# Reshaping a minibinder against an Rpn family nuclease

The target was an Rpn family recombination-promoting nuclease, or putative transposase, from Oscillatoriales, and the sequence used may be one domain of it. Its binding site was a largely hydrophobic β-strand flanked by helices and loops.

Target sequence: MQVLSVTAFEKRVVYNLCKTYGNQLKTREGYRKLKPVIALTITNFEMFEETGKYINHFVFKEKEQLFDYRDEEVAMIFVELPKFPKELEDLGGATLSFSSLEDLLNWLK

Starting minibinder, 75 residues: RRRYEVVYSSSRGGRRYRIVYRSSSSSDDDDEEVEVMVEADNGDRVIVVELISRNANVELAMRIVQEAAEALARQ

Co-folded model of the target and the binder:
Amino acid sequence: MQVLSVTAFEKRVVYNLCKTYGNQLKTREGYRKLKPVIALTITNFEMFEETGKYINHFVFKEKEQLFDYRDEEVAMIFVELPKFPKELEDLGGATLSFSSLEDLLNWLK
Amino acid sequence: RRRYEVVYSSSRGGRRYRIVYRSSSSSDDDDEEVEVMVEADNGDRVIVVELISRNANVELAMRIVQEAAEALARQ
């Protein structure tokens, strides 16, 4: 499959991440107050033909040596439900189970 | 063209939650796109959860919204 242009949905994910990060500060607040922002996107369709993984974790890295830019200040995590492995369904029932926001993030790492 | 937007906001112990359910389509047919956005601030980090449903399965989208809301409420 050929690479297609970025859709409105894909731009919206980036927009919402950036807006959430930027909206943390009010006028004249110090940058130390900024907290990391994780954008978790769950789709009922396939997005990334490049991989068979159902979870993909995008972070800022140095382009060539691929080390992380400090802490994970911004990240995008995509979960593609059509790629969900059957083994997890068999072991844990029909769907993923979330008991808290931290549990969700730990599960999706 | 139809659109629904529901916003739920809660603040508890320095933690804030905002859930936005949004549904739109270009017509009343089956090509409805459903978006659910959950924004949670737990004091240490902010998590934005978005569910994007293409070819609209509204019941599935609502179930996932409910699970996300329940997970956030248990924190």

All structures and binding outcomes described here were computed, not measured.

At the start, the binder's fourth strand paired with the target's strand through backbone hydrogen bonds from binder V46, V48, E50 and I52. Binder E33 and E35 formed salt bridges with target R12, and binder D41 with target K35. Each variant was made from, and compared with, the best binder so far, called the reference. Changes always refer to binder residues.

## Variant 1

Once R45→I/R54→V was introduced, the binder was predicted to be neither tighter nor weaker. Loop residue R45 had rested on target P36, while R54, at the end of the fourth strand, had lain against target F45 and made a backbone hydrogen bond to target N44. The variant could not be placed confidently, so its contacts were unknown. The starting design remained the reference.

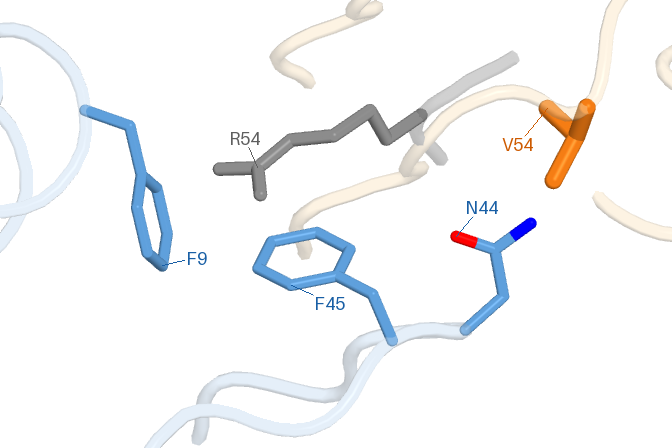
R54→V, laid onto the earlier pose, with the old side chain gray, the new one orange and target F9, N44 and F45 blue. Here and below, any dashes link polar atoms that lie close in one sampled model; the text goes by what most predictions agree on, which may be fewer bonds.

## Variant 2

Consider A40→K/R54→Y/R74→K. It did not appreciably change predicted binding and was dropped. Binder A40 had made no steady contact, and R74, on the helix, had only grazed target F98. A tyrosine could in principle stack against target F45, but no reliable pose emerged to show whether it did.

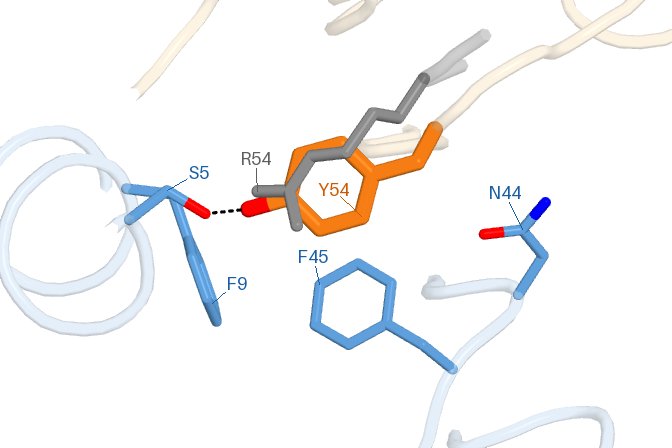
R54→Y with target S5, F9, N44 and F45.

## Variant 3

The change was V46→I/S53→A, and the predicted hold on the target was tighter. In the pairing strand, I46 kept its backbone bonds to target P36 and I38, and its extra carbon came with new packing against target Q24 and V37. A53 traded serine's hydrogen bond to target N44 for simple packing.

The pose shifted, and binder E50 exchanged a hydrogen bond to target N16 for a salt bridge with target R12. Added nonpolar contact plausibly helped, though neither change was tested alone. This variant became the reference.

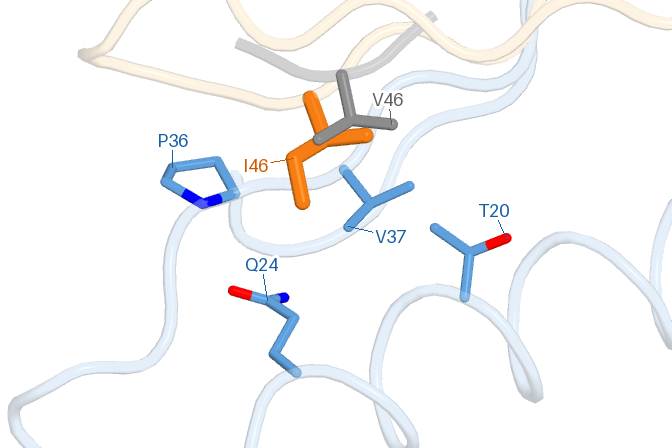
V46→I with target T20, Q24, P36 and V37.

## Variant 4

The modeled complex suggested that E33→K/I47→V/L60→S left binding about the same. In a shifted pose, K33 brought a positive charge near target R12, and S60 lost the packing that leucine had made from the binder's helix onto target T95. Position 47 skimmed target I38 either way. The contacts did not explain why the two apparent drawbacks cost so little. The reference stood.

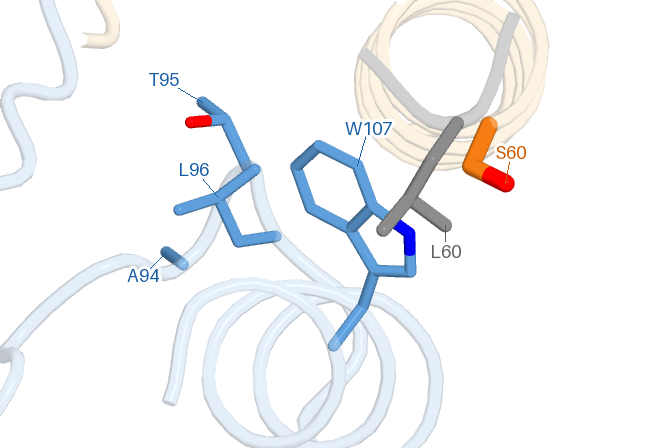
L60→S with target A94, T95, L96 and W107.

## Variant 5

The expected effect of V48→L/L51→V on affinity was beneficial. Both positions lay in the pairing strand. The longer L48 packed against target N16 instead of T20 and kept its backbone bonds, while the smaller V51 still met target I42. Binder I52 gained contact with target T41, although binder E50 lost its salt bridge. Leucine's reach and valine's preference for strands may both have contributed, and the pair was carried forward.

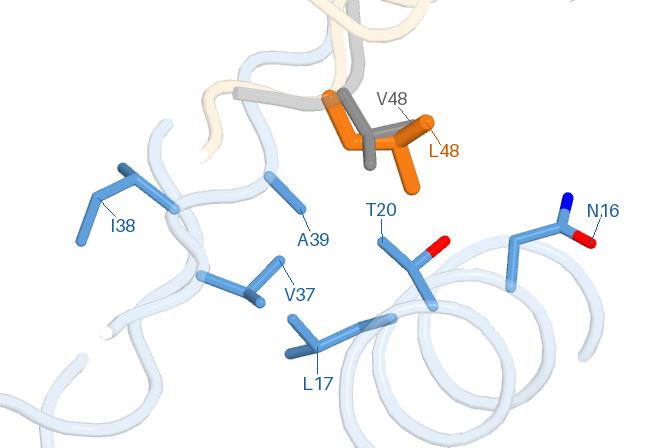
V48→L with target N16, L17, T20 and V37 to A39.

## Variant 6

Engineered into the reference, L48→A/E50→Y/E67→A greatly loosened predicted binding and was discarded. No trustworthy pose was found, so only the old contacts offered clues. Alanine removed most of the side chains with which L48 had met target N16 and E67 had met target F98, while tyrosine added bulk midway along the pairing strand. Any of these could have been responsible.

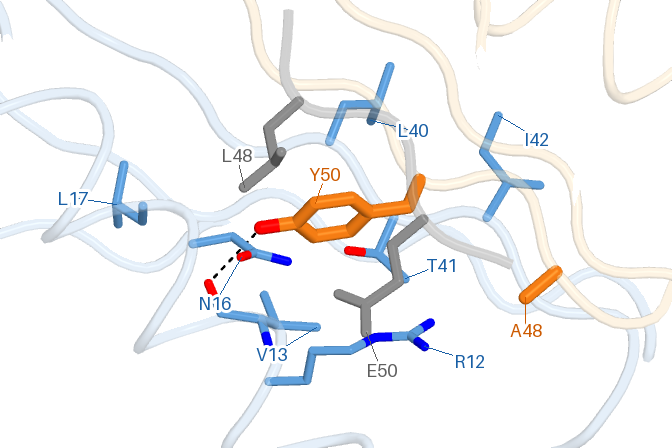
E50→Y and L48→A with target R12, V13, N16, L17 and L40 to I42.

## Variant 7

Once I47→V/V49→L was introduced, modeled binding stayed about level. The larger L49 reached target I42 as well as L40, but the smaller V47 only brushed target I38, where isoleucine had packed. The binder's helix also picked up contacts. Gains and losses may have offset each other, and the reference was kept.

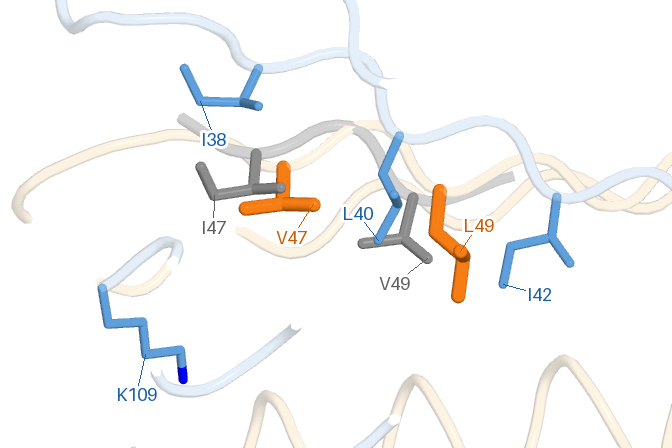
I47→V and V49→L with target I38, L40, I42 and K109.

## Variant 8

Now take I52→E/L72→Q. It hurt predicted binding and was not kept. E52 formed a salt bridge with target R12 and still lay against target F9 and F45, but lost target T41. As the pose shifted, binder E33 lost its own bridge to that arginine. Q72 gave up only faint contacts.

A likely lesson is that a new salt bridge can merely replace an old one while placing charge beside aromatic rings, though position 52 was not tested alone.

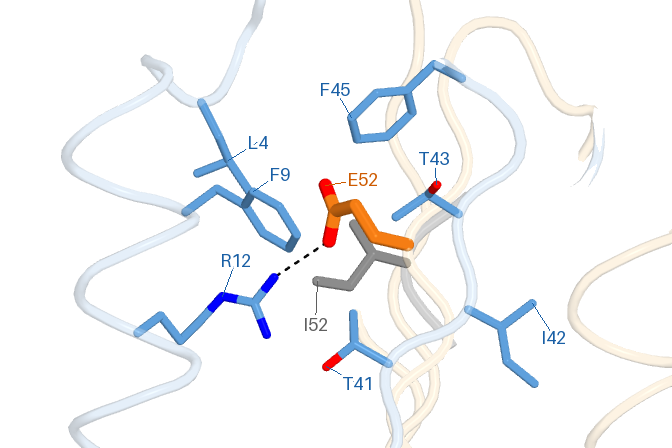
I52→E with nearby target residues, including F9, R12, T41 and F45.

## Variant 9

The change was R54→L/L72→I, and the computed hold on the target was far tighter. L54 kept the backbone bond to target N44 and the packing on target F45, while I72, on the helix, made no steady contact. Elsewhere, binder A53 settled against target N44, and binder A56 and I64 against target L91.

Leucine may have suited this nonpolar corner better than arginine. Yet valine and tyrosine had brought no gain there in other combinations, so shape or context probably mattered too. Both changes entered the reference.

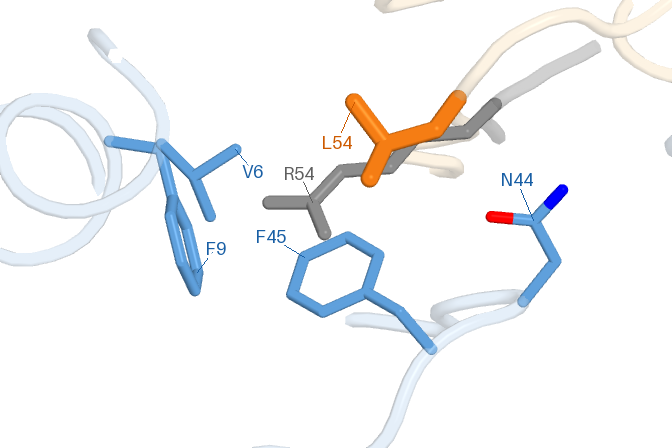
R54→L with target V6, F9, N44 and F45.

## Variant 10

The modeled complex suggested that R18→Q/S26→Y loosened binding. Position 18, in the second strand, had no lasting target contact in either form, and loop position 26 lost a slight touch on target V3. Binder A56, L60 and I64 all left target L91, an indirect effect that the local contacts did not explain. The variant was set aside.

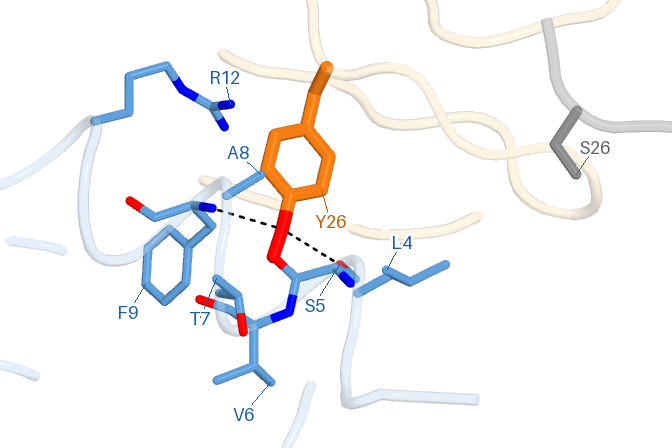
S26→Y, with the old binder laid onto the new pose, beside target L4 to F9 and R12.

## Variant 11

The predicted effect of S23→V/A71→T on affinity was strongly detrimental. T71 packed from the helix against target E102 and L105, where alanine had hardly reached the latter. Position 23, in the second strand, stayed out of steady contact. Binder A56, L60 and I64 again lost target L91, which may have outweighed the new packing. The reference was unchanged.

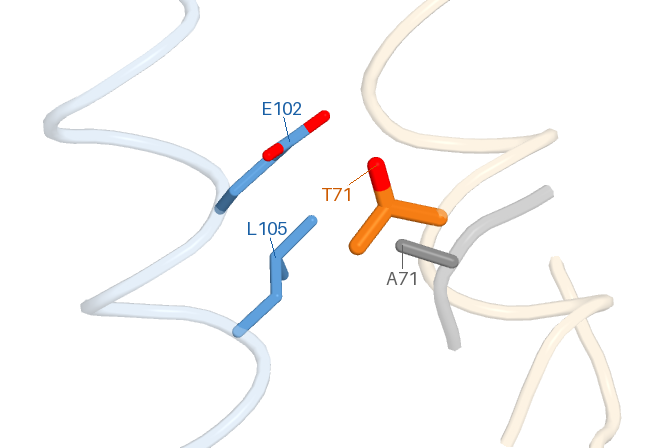
A71→T with target E102 and L105.

## Variant 12

Engineered into the reference, D44→G/A71→T/I72→L roughly preserved predicted binding. Loop residue D44 had only grazed target K35 and P36, and none of the new residues held a steady contact. The binder adopted a different pose, making this a poor test of the individual side chains. The changes were not adopted.

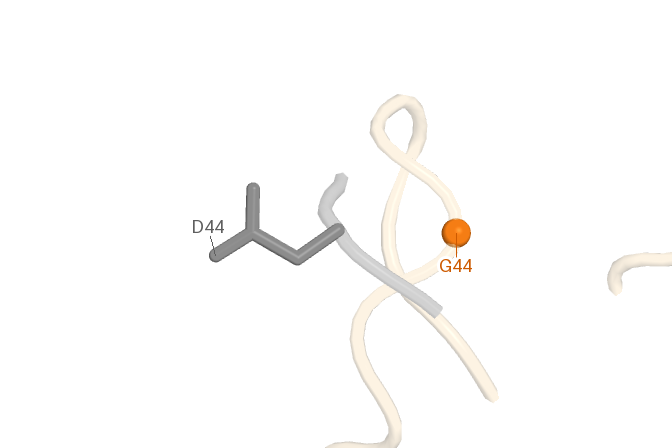
D44→G, with the old binder laid onto the new pose and no target residue close enough to be drawn.

## Variant 13

Once N55→S/A56→S was introduced, the design was predicted to bind far more weakly. Both residues sat in the loop between the pairing strand and the helix. Position 55 had no steady partner, but A56 had packed against target L91, and serine did not. The pose shifted, separating binder L54 from target F45 and binder I64 from target L91. A hydroxyl may have been unwelcome beside leucine, or the loop may have changed shape. Neither change was kept.

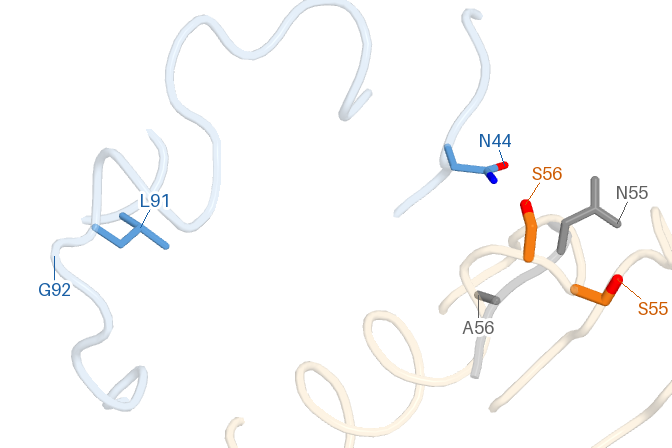
A56→S and N55→S with target N44, L91 and G92.

## Variant 14

Turn to E5→L/I47→R. It badly hurt modeled binding and was rejected. Position 5, in the first strand, had no steady target contact before or after. I47 had packed against target I38, which arginine scarcely reached, and in the shifted pose binder M37 and E39 lost target N16 and T20. Since variants with valine at 47 had been tolerated despite little contact, arginine's charge or bulk was a likelier problem than lost packing alone.

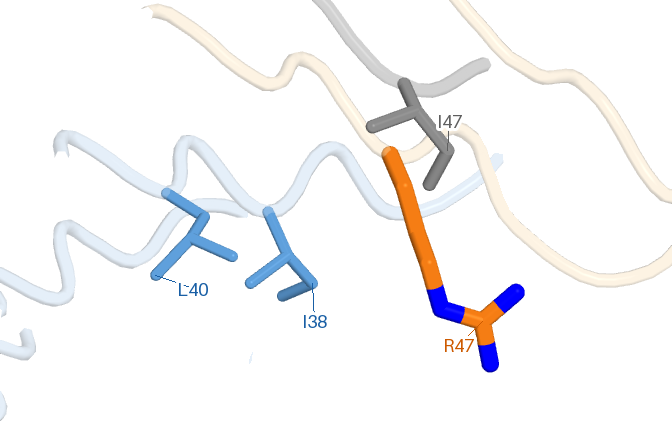
I47→R with target I38 and L40.

## Variant 15

The change was E33→P/R45→D/L48→V, and the expected hold on the target was far looser. P33 lost a faint contact with target V6, D45 barely reached target P36 where arginine had packed, and V48 returned from target N16 to T20. Proline lacks a backbone NH and may have disturbed the third strand, but the shortened side chains were also plausible causes. The reference stayed.

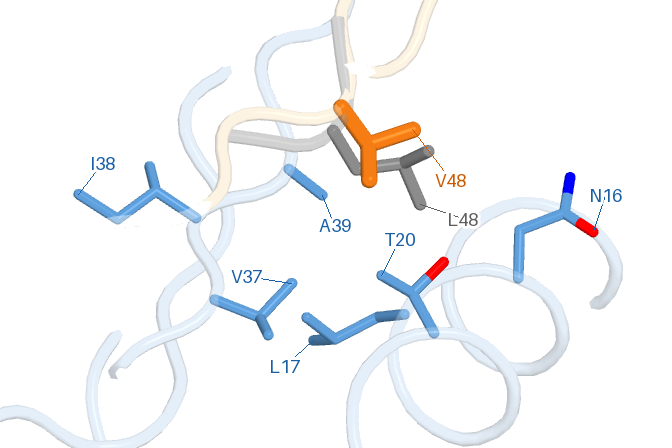
L48→V with target N16, L17, T20 and V37 to A39.

## Variant 16

Modeling suggested that V49→E/A53→R sharply loosened binding. In the reference, V49 had lain lightly against target L40, and A53 had fitted against target N44 and L91. The variant had no dependable pose and was dropped. Two charged side chains, one much larger than its predecessor, probably suited these leucine surfaces poorly.

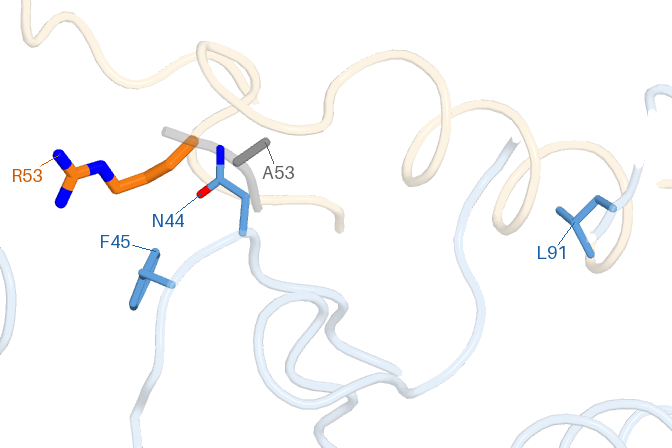
A53→R with target N44, F45 and L91.

## Variant 17

The computed effect of A40→V/V58→P/A71→T on affinity was beneficial, and all three changes were kept. T71 packed against target L105, while V40 and P58 made no steady target contact. Near position 40, binder E39 gained a hydrogen bond to target T20, and binder D41 and G43 gained packing and a backbone hydrogen bond, respectively, with target K35.

Valine may have steadied the third strand, and proline the start of the helix. A71→T had now appeared in worse, level and better variants, so it could not take the credit alone.

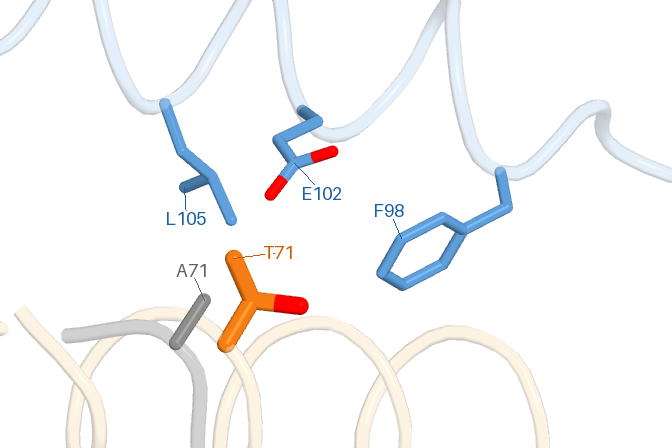
A71→T with target F98, E102 and L105.

## The final design and what the target favors

Variant 17 was the best overall and was predicted to bind far better than the start, with a confidently modeled interface. It carried A40→V/V46→I/V48→L/L51→V/S53→A/R54→L/V58→P/A71→T/L72→I.

Final sequence: RRRYEVVYSSSRGGRRYRIVYRSSSSSDDDDEEVEVMVEVDNGDRIILVEVIALNANPELAMRIVQEAAETIARQ

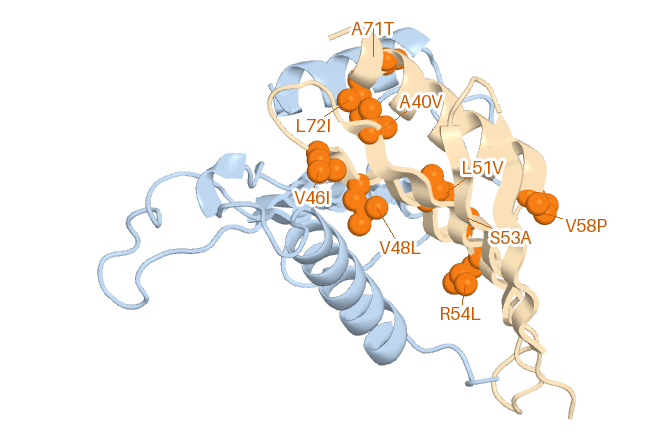
The final complex, with the target pale blue, the binder pale orange and side chains that differ from the start as orange spheres.

The predictions favored a binder strand paired with target P36 to N44 through the backbone at positions 46, 48, 50, 52 and 54, and carrying mostly aliphatic side chains. Binder I46 and L48 reached target Q24 and N16, binder I47 and V51 covered target I38 and I42, and binder I52 and L54 met the aromatic patch of target F9 and F45.

They also favored nonpolar cover for target L91, from small A53 and A56 and larger L60 and I64 on the binder. Several losses in predicted affinity coincided with that cover slipping. Polar contacts suited the rim, where binder E33 and E35 paired with target R12, binder E39 with target T20, and binder D41 with target K35.

The predictions disfavored variants with charge at binder positions 47, 49, 52 or 53, serines at 55 and 56, proline at 33, or a residue smaller than leucine at 48. Because every change came in combination, these preferences are inferences rather than isolated effects.